# An antibody Fv against the KARI knotted domain

## The starting interface

The starting design is an antibody Fv that sits across a short loop and its neighboring helices in the C-terminal knotted domain of ketol-acid reductoisomerase (NADP(+)), or KARI, from Methanococcoides burtonii.

Target sequence: TFREETETDLFGEQVDLCGGVASLIKTSFEVLVEAGYQPEMAYFETLHELKLIVDLIHEGGLEKMWYSVSNTAEYGGLTVGPQIINEESREAMYVALERIQNGEFAREFVLEGQTNHAVLTSMERLEKEHPVEVVGKKLRAMMPWL

Starting design: VH: QVQLQESGPGLVKPSETLSLTCTVSGFSDSKYQWHWVRQAPGKGLEWLGVIIFRGMKLYNTPFTSRLTISVDTSKNQFSLKLSSVTAADTAVYYCARYDPKFTAHWGQGTLVTVSS VL: EIVLTQSPDFQSVTPKEKVTITCRASQSVWKFLHWYQQKPDQSPKLLIKHASKLESGIPSRFSGSGSGTDFTLTINSLEAEDAATYYCQQLLVPPRTFGQGTKLEIK

The two are predicted to dock like this:
Amino acid sequence: TFREETETDLFGEQVDLCGGVASLIKTSFEVLVEAGYQPEMAYFETLHELKLIVDLIHEGGLEKMWYSVSNTAEYGGLTVGPQIINEESREAMYVALERIQNGEFAREFVLEGQTNHAVLTSMERLEKEHPVEVVGKKLRAMMPWL
Amino acid sequence: QVQLQESGPGLVKPSETLSLTCTVSGFSDSKYQWHWVRQAPGKGLEWLGVIIFRGMKLYNTPFTSRLTISVDTSKNQFSLKLSSVTAADTAVYYCARYDPKFTAHWGQGTLVTVSS
Amino acid sequence: EIVLTQSPDFQSVTPKEKVTITCRASQSVWKFLHWYQQKPDQSPKLLIKHASKLESGIPSRFSGSGSGTDFTLTINSLEAEDAATYYCQQLLVPPRTFGQGTKLEIK
């Protein structure tokens, strides 16, 4: 139904396709730079190379992606991935789904519109100031073919 | 222990091209960053440009039209060319290598004087 | 570009005293700030990387602190050989700018 389609679209956007991916990129970038690695290296390893992985998944699912990466990447991905996305992450996803289903998110967003998107605007500004974007903007300017 | 040594002409005429080479001992990792920095007599340090991994080159804005930097890994050499020089380009030029966690190793520097 | 402003530009100090040099960035550089010491006719020498990490071989009287836009280099119990010019450098984004320098002299 239309309701079920809307709920699944919001869920996917929030926890996976937009929200989850963006938070994963930012958090993994932060960890690398906090450990002292070059910010350019962190940008390429956590953000830029993601397209290659997504393209492989698109072409042949998770199986093709795992087949296509090195054995080191496969072992690390399979053993570490569940430590990063774990039972706490699953519980957070259920909470997000519940807020979508019971209308809490929709009411919050309507109120946001009534305040001229004050929270959204503030969060957009913080996003632009994140080091992954500061560094990325400079590097993307050197890649005019994008 | 890595060592960097700059070499090149100490005197360059105005409007000509300043050309320097940095010879590096023990060069082995494409993940290093290769920087050029200069210091005019009595002045502070001025960052010129860098080669980072994947061969990307980034120049300080005033130099984007005049500066070319390159690396030749087969010769362990990192090079600088600065075209159309003036007296304002008189400085000690340093090469520096930064490892993946930004530990820096500097050359001894070489004075280049731009004079007719 | 990110401008780094050091303070003071010059300081004449007495041996054994504590010296503090500041570096202020025009934009956040997180912890990507290095401190260098440069003596006359020498190349810069890395003292502190990532705002607070003491480089190997550097005396423990040197320390660094700060993050974001405000950074401090501290020399506890100054020694005669510490007379030099000190520079900060940001390494978050090119251009990898330097501060204007702080010259320390011994009284």
């Amino acid at each position: 139904t239309f309701r079920e389609e809307t709920e699944t679209d919001l869920f996917g956007e929030q926890v996976d396709l937009c929200g989850g991916v963006a938070s994963l990129i930012k958090t993994s970038f932060e960890v690398l730079v906090e450990a002292g690695y070059q910010p350019e290296m962190a940008y390429f390893e956590t953000l830029h190379e993601l397209k290659l992985i997504v393209d492989l998944i698109h072409e042949g699912g998770l199986e093709k992606m795992w087949y296509s990466v090195s054995n080191t990447a496969e072992y690390g991905g399979l053993t570490v991935g569940p430590q990063i996305i774990n039972e706490e992450s699953r519980e957070a996803m259920y909470v997000a789904l519940e807020r979508i289903q019971n209308g809490e998110f929709a009411r919050e967003f309507v109120l946001e519109g009534q305040t001229n998107h004050a929270v959204l605007t503030s969060m957009e500004r913080l996003e632009k100031e994140h080091p992954v974007e500061v560094v990325g903007k400079k590097l993307r300017a050197m890649m005019p073919w994008l | 222990q890595v060592q960097l040594q700059e070499s090149g002409p100490g005197l360059v005429k105005p409007s000509e091209t300043l050309s320097l080479t940095c010879t590096v001992s023990g060069f082995s990792d494409s993940k290093y960053q290769w920087h050029w920095v200069r210091q005019a007599p009595g002045k502070g340090l001025e960052w010129l440009g860098v080669i980072i991994f994947r061969g990307m080159k980034l120049y300080n804005t005033p130099f984007t039209s005049r500066l070319t930097i390159s690396v030749d890994t087969s010769k362990n050499q990192f090079s600088l060319k600065l075209s159309s020089v003036t007296a304002a380009d008189t400085a000690v030029y340093y090469c520096a290598r930064y490892d993946p966690k930004f530990t820096a190793h500097w050359g001894q520097g070489t004075l280049v004087t731009v004079s007719s | 570009e990110i401008v780094l402003t050091q303070s003071p530009d010059f300081q004449s100090v007495t041996p054994k005293e504590k010296v503090t040099i500041t570096c202020r960035a025009s934009q956040s550089v997180w912890k990507f700030l290095h401190w260098y010491q440069q003596k006359p006719d020498q190349s810069p020498k890395l003292l502190i990387k990532h705002a607070s990490k003491l480089e190997s071989g550097i005396p423990s009287r040197f320390s660094g602190s700060g993050s974001g836009t405000d950074f401090t280099l501290t020399i506890n119990s100054l020694e005669a050989e510490d007379a030099a010019t000190y520079y900060c450098q940001q390494l978050l984004v090119p251009p990898r700018t330097f501060g204007q320098g702080t010259k320390l002299e011994i009284k």

Every structure here, and every gain, loss or lack of change, is estimated by computation rather than measured. Residues are numbered sequentially along each chain, not by an antibody scheme.

CDR-H3 lies along target Gly36, Tyr37, Gln38 and Pro39. Next to these, target Glu40 meets heavy-chain Gln33 and light-chain Arg96. CDR-H2 covers a hydrophobic patch around target Phe44 and Met142 and reaches Glu49, while the light chain rests on target Val33, Pro39 and Val135. Each design is made from the current lead, initially this Fv, and compared with it.

## Around target Gln38 and Glu40

Heavy-chain Gln33Leu replaces a CDR-H1 amide that hydrogen-bonds to target Gln38 and Glu40. The design is a far poorer predicted binder, and no reliable binding orientation emerges. Leucine is similar in size but cannot make either bond, which probably explains the loss.

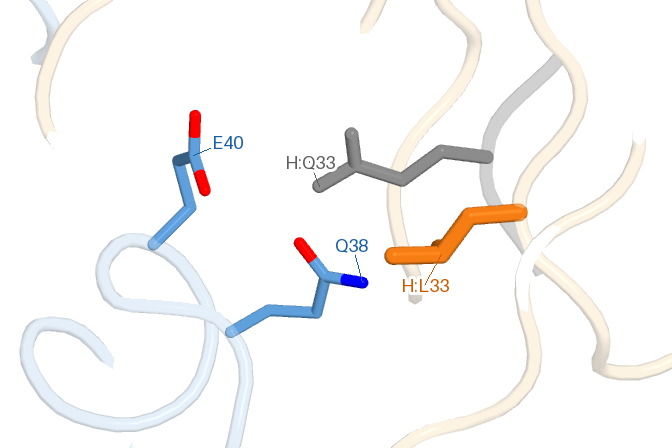
Heavy-chain Gln33Leu beside target Gln38 and Glu40, with the old side chain in gray, the new one in orange and target residues in blue. In every panel, a dashed line is a polar contact in that particular model; the discussion ignores those that don't recur across predictions.

Heavy-chain Phe102Trp enlarges a CDR-H3 ring that rests against target Gln38 and Pro39. The modelled interface deteriorates sharply. The Fv cannot be placed with confidence, suggesting that the indole does not readily fit where the phenyl ring sits.

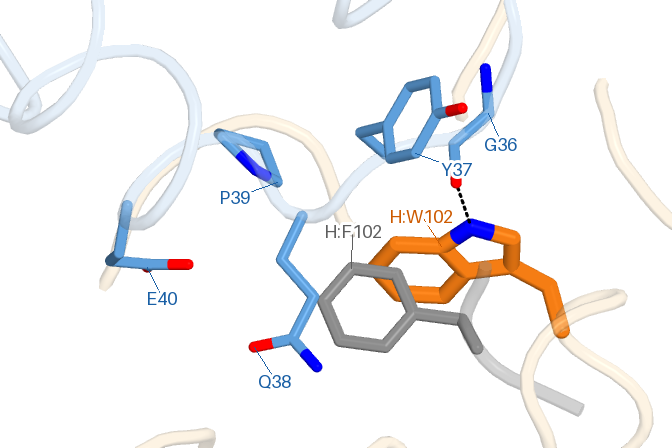
Heavy-chain Phe102Trp with target residues Gly36 through Glu40.

Light-chain Pro94Leu changes a CDR-L3 residue that only grazes target Glu40 and Lys138. The mutation is computed to be favorable and enters the current lead. Leucine packs against target Glu40, plausibly filling space that proline leaves open. Light-chain Phe32 also gains contact with target Gly36 and Tyr37.

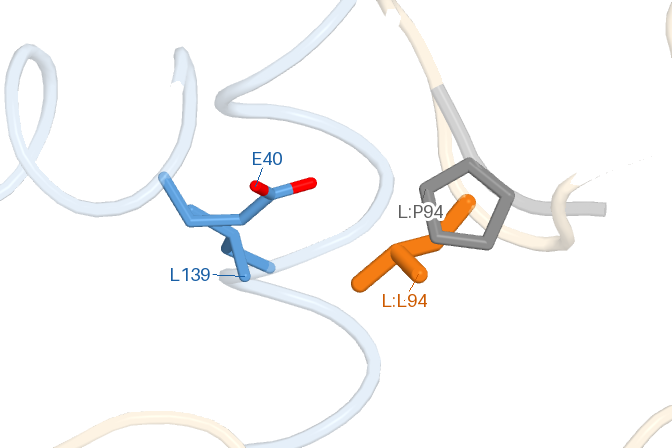
Light-chain Pro94Leu near target Glu40 and Leu139.

In CDR-H1, heavy-chain Tyr32Lys replaces a ring in marginal contact with target Gln38. Predicted binding is essentially unchanged, and tyrosine stays. The lysine finds no lasting partner, and contacts elsewhere are both gained and lost, so this side chain seems to contribute little.

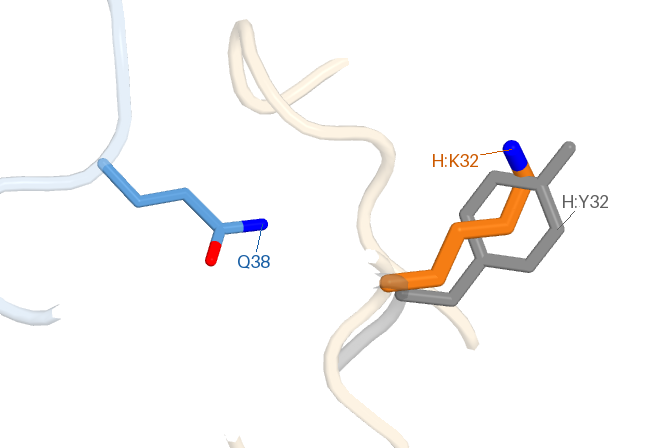
Heavy-chain Tyr32Lys near target Gln38.

The next design combines heavy-chain Met56Ser with light-chain Phe32Trp and Arg96Asn. The methionine touches target Phe44, Met142 and Met143; the phenylalanine covers target Val33, Gly36, Tyr37 and Pro39; and the arginine forms a salt bridge with target Glu40. Together the mutations are computed to be strongly unfavorable, leaving no dependable model of the complex. Lost hydrophobic packing, crowding and the missing charge pair are all plausible causes, but none is tested alone.

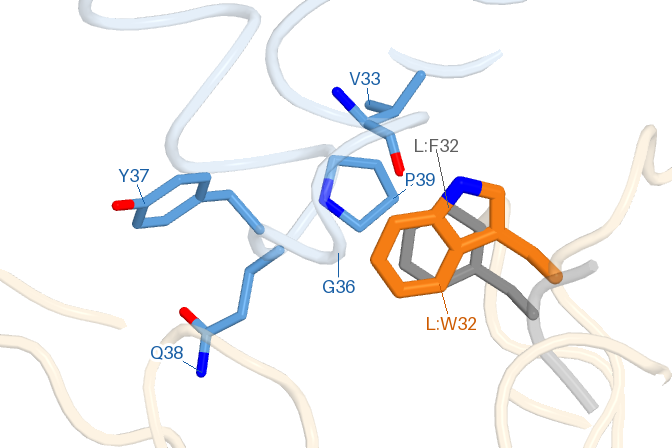
Light-chain Phe32Trp with target Val33 and Gly36 through Pro39.

## CDR-H2, CDR-H3 and the helices beside the target loop

Heavy-chain Phe53Tyr, Lys101Tyr and Phe102Trp come together. In the current lead, the first position touches target Phe44, the second Gly36 and Tyr37, and the third Gln38 and Pro39. The modelled interface is about as good as before, and the set is not kept. Heavy-chain Tyr53 extends to target Glu45 and Glu49, heavy-chain Tyr101 makes a backbone hydrogen bond with target Gly36, and the tryptophan shifts to target Glu34, Ala35 and Gly36. Hydrogen bonds to target Gln38 are lost, so gains and losses may cancel.

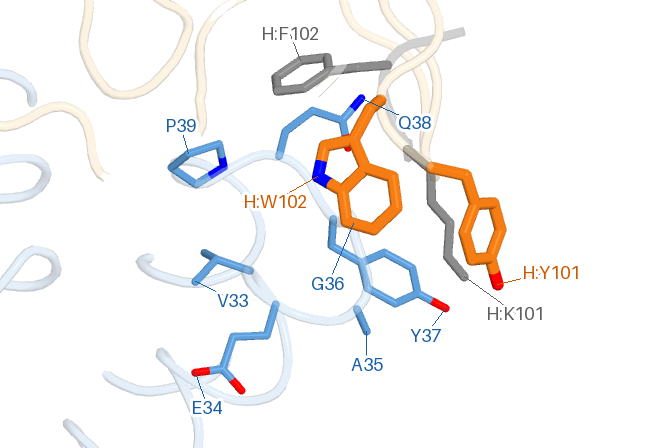
Heavy-chain Phe102Trp and Lys101Tyr along target Val33 through Pro39.

Heavy-chain Phe53Tyr alone adds a hydroxyl to the ring lying on target Phe44. This design is a slightly better predicted binder and becomes the current lead. The tyrosine keeps that contact while packing against and hydrogen-bonding to target Glu49. It appears to suit a border between hydrophobic and acidic surface.

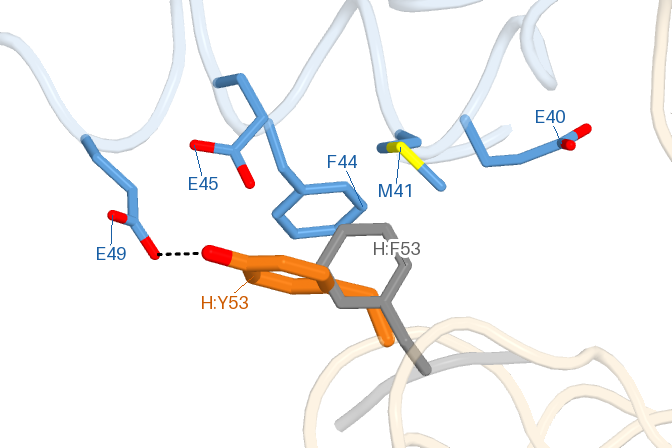
Heavy-chain Phe53Tyr among target Glu40, Met41, Phe44, Glu45 and Glu49.

Another design joins heavy-chain Gln33Glu and Leu58Phe with light-chain Trp30Gly. The glutamine bonds to target Gln38 and Glu40, the leucine touches target Met142, and the tryptophan lies on target Val33 and Pro131. The modelled interface deteriorates. Although the phenylalanine adds contact with target Lys138, the glycine makes no steady contact, and the glutamate loses the hydrogen bonds and brings negative charge close to target Glu40. Repulsion and lost packing could both contribute.

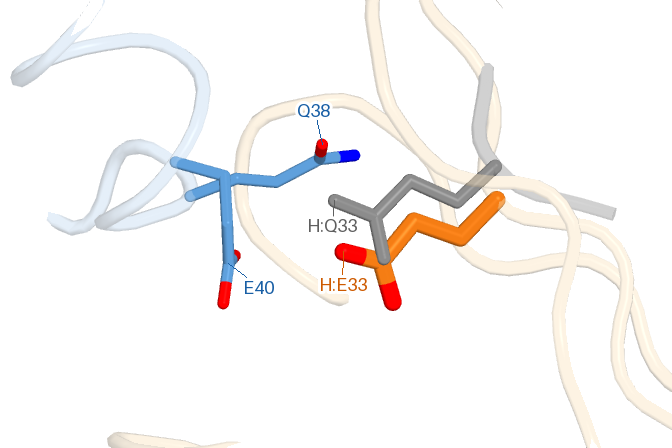
Heavy-chain Gln33Glu beside target Gln38 and Glu40.

Heavy-chain Phe102Trp is tried with heavy-chain Tyr53 now in place, again replacing the ring on target Gln38 and Pro39. The result is a poorer predicted binder. The indole moves to target Ala35 and Gly36 and hydrogen-bonds to the latter's backbone, which apparently does not make up for leaving the original site.

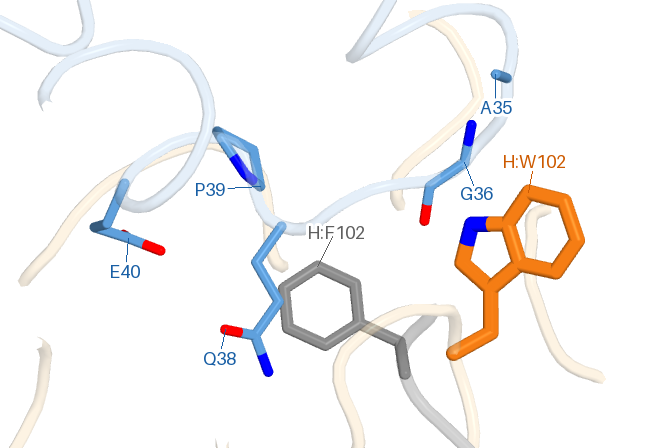
Heavy-chain Phe102Trp with target Ala35, Gly36, Gln38, Pro39 and Glu40.

Heavy-chain Leu58Ile moves the branch point of a side chain that touches target Met142. The mutation is computed to be neutral and is not carried forward. Isoleucine reaches the same methionine, suggesting that either aliphatic shape serves.

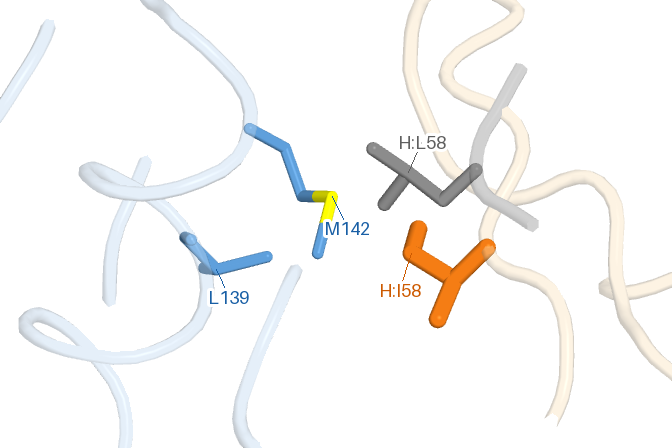
Heavy-chain Leu58Ile near target Leu139 and Met142.

Heavy-chain Ile52Met and Met56Ile are combined with light-chain Glu55Asp. The original isoleucine contacts target Glu40, the methionine lies against target Phe44 and Met143, and the glutamate has no consistent target partner. The modelled interface improves, and all three mutations pass into the current lead. Both new heavy-chain residues keep their predecessors' partners, and the aspartate stays out of contact. Light-chain Phe32 regains target Tyr37, while heavy-chain Lys31 loses target Met41 and Glu45. These contacts do not explain the gain, and no single mutation can be credited.

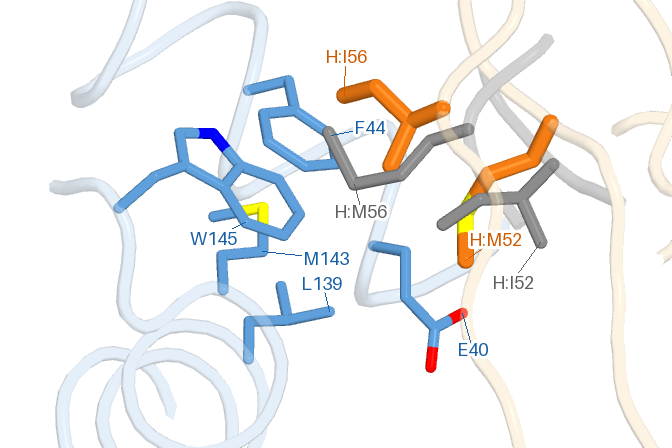
Heavy-chain Met56Ile and Ile52Met with target Glu40, Phe44, Leu139, Met143 and Trp145.

## Heavy-chain contacts with target Gln38, Pro39 and Phe44

Heavy-chain Gln33Glu, Leu58Phe and Phe102Trp alter, respectively, the partners of target Gln38 and Glu40, of Met142 and Met143, and of Gln38 and Pro39. This design is a much poorer predicted binder. The tryptophan keeps the old ring's partners this time and adds hydrogen bonds to the backbone of target Gly36 and Tyr37. However, the glutamate sits near target Glu40, the new phenylalanine lacks contact with target Met143, and heavy-chain Tyr53 loses target Glu49. Charge repulsion and a shift to accommodate the larger rings may share the blame.

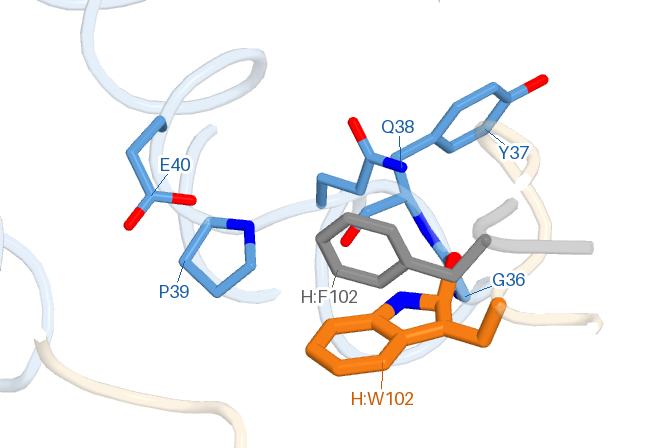
Heavy-chain Phe102Trp alongside target Gly36 through Glu40.

Heavy-chain Gln33Glu next accompanies heavy-chain Ile56Met and Pro100Lys. The glutamine bridges target Gln38 and Glu40, and the isoleucine touches target Phe44 and Met143. The proline lies on target Tyr37 and Met41, with a backbone hydrogen bond to Gln38. The combination is computed to be highly unfavorable. Methionine and lysine preserve the contacts at their positions, while the glutamate bonds to target Gln38 but faces the like charge of Glu40. Repulsion is again a suspect, though losing proline's rigidity or isoleucine's shape could also matter.

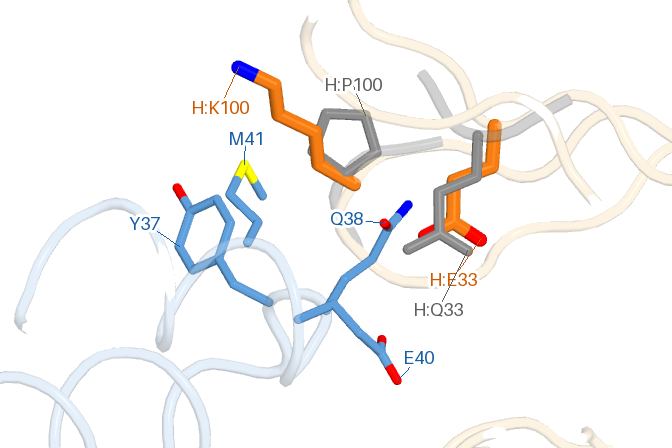
Heavy-chain Pro100Lys and Gln33Glu with target Tyr37, Gln38, Glu40 and Met41.

Heavy-chain Phe102Trp is made alone in the current lead, whose phenyl ring still rests on target Gln38 and Pro39. The modelled interface deteriorates severely, and the Fv has no well-defined placement. The revised CDR-H2 does not seem to help accommodate the larger ring.

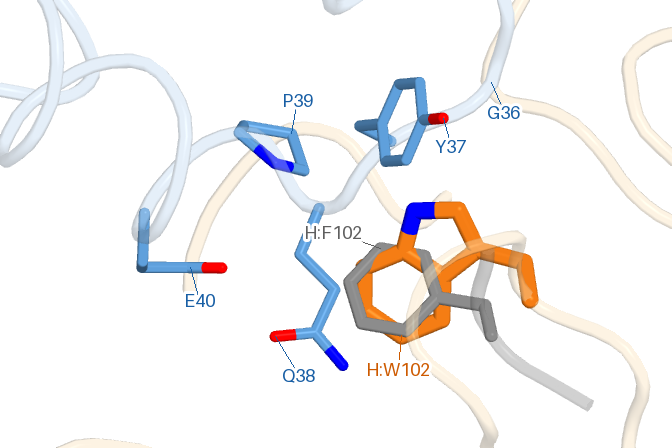
Heavy-chain Phe102Trp next to target Gly36, Tyr37, Gln38, Pro39 and Glu40.

Heavy-chain Phe102His puts a smaller, more polar ring at the same site over target Gln38 and Pro39. It is computed to be slightly unfavorable. Histidine keeps target Gln38 but loses Pro39, and heavy-chain Tyr53 loses target Phe44 and Glu49. Phenylalanine probably covers the nonpolar proline ring better.

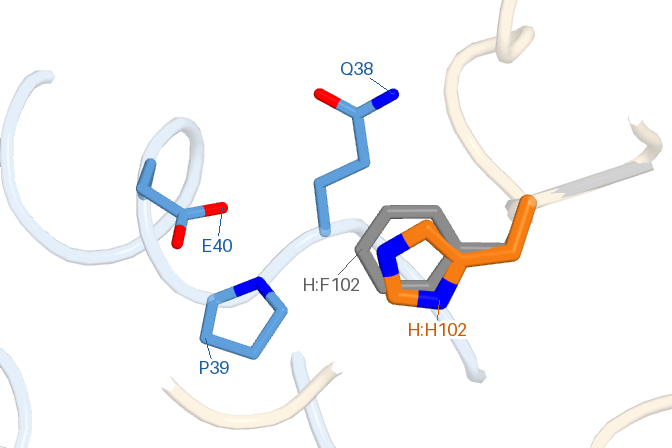
Heavy-chain Phe102His with target Gln38, Pro39 and Glu40.

Heavy-chain Ile56Tyr places an aromatic ring where isoleucine meets target Phe44 and Met143. The design is a poorer predicted binder. Tyrosine keeps both partners and adds target Met142, but heavy-chain Trp47 loses that methionine, and light-chain Leu92 and Val93 lose target Val135. The extra bulk may nudge the Fv away from that helix.

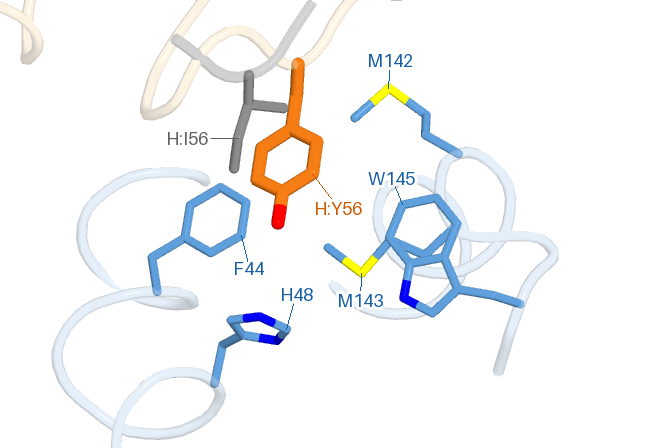
Heavy-chain Ile56Tyr among target Phe44, His48, Met142, Met143 and Trp145.

## The whole interface

The best design carries light-chain Pro94Leu and Glu55Asp with heavy-chain Ile52Met, Phe53Tyr and Met56Ile. It is a far better predicted binder than the starting Fv, although confidence in its modelled interface is only moderate.

Final design: VH: QVQLQESGPGLVKPSETLSLTCTVSGFSDSKYQWHWVRQAPGKGLEWLGVIMYRGIKLYNTPFTSRLTISVDTSKNQFSLKLSSVTAADTAVYYCARYDPKFTAHWGQGTLVTVSS VL: EIVLTQSPDFQSVTPKEKVTITCRASQSVWKFLHWYQQKPDQSPKLLIKHASKLDSGIPSRFSGSGSGTDFTLTINSLEAEDAATYYCQQLLVLPRTFGQGTKLEIK

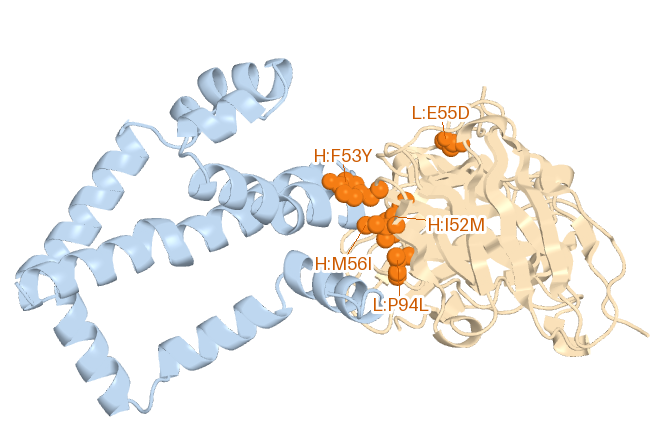
The final complex, with the target in pale blue, the Fv in pale orange and side chains that differ from the start as orange spheres.

The predictions favor a binder that holds target Gln38 and Glu40 through polar contacts: a neutral amide at heavy-chain Gln33, backbone hydrogen bonds from CDR-H3 and, probably, the positive charge of light-chain Arg96. Around these, they favor a phenyl ring at heavy-chain Phe102 over target Pro39, and aliphatic packing from light-chain Leu94. Light-chain Trp30 and Phe32 provide aromatic cover near target Val33, though neither is tested alone.

On the patch formed by target Phe44, Met142 and Met143, the predictions favor medium-sized hydrophobic residues at heavy-chain positions 56 and 58, with a small benefit from heavy-chain Tyr53 reaching target Glu49.

They argue against leucine at heavy-chain position 33, and probably glutamate, which appears only in unfavorable combinations. Extra bulk is also best avoided at heavy-chain positions 56 and 102. Tryptophan at 102 is unfavorable whenever it is introduced alone and at best neutral in combination. On this target, a new contact often comes at the expense of existing ones.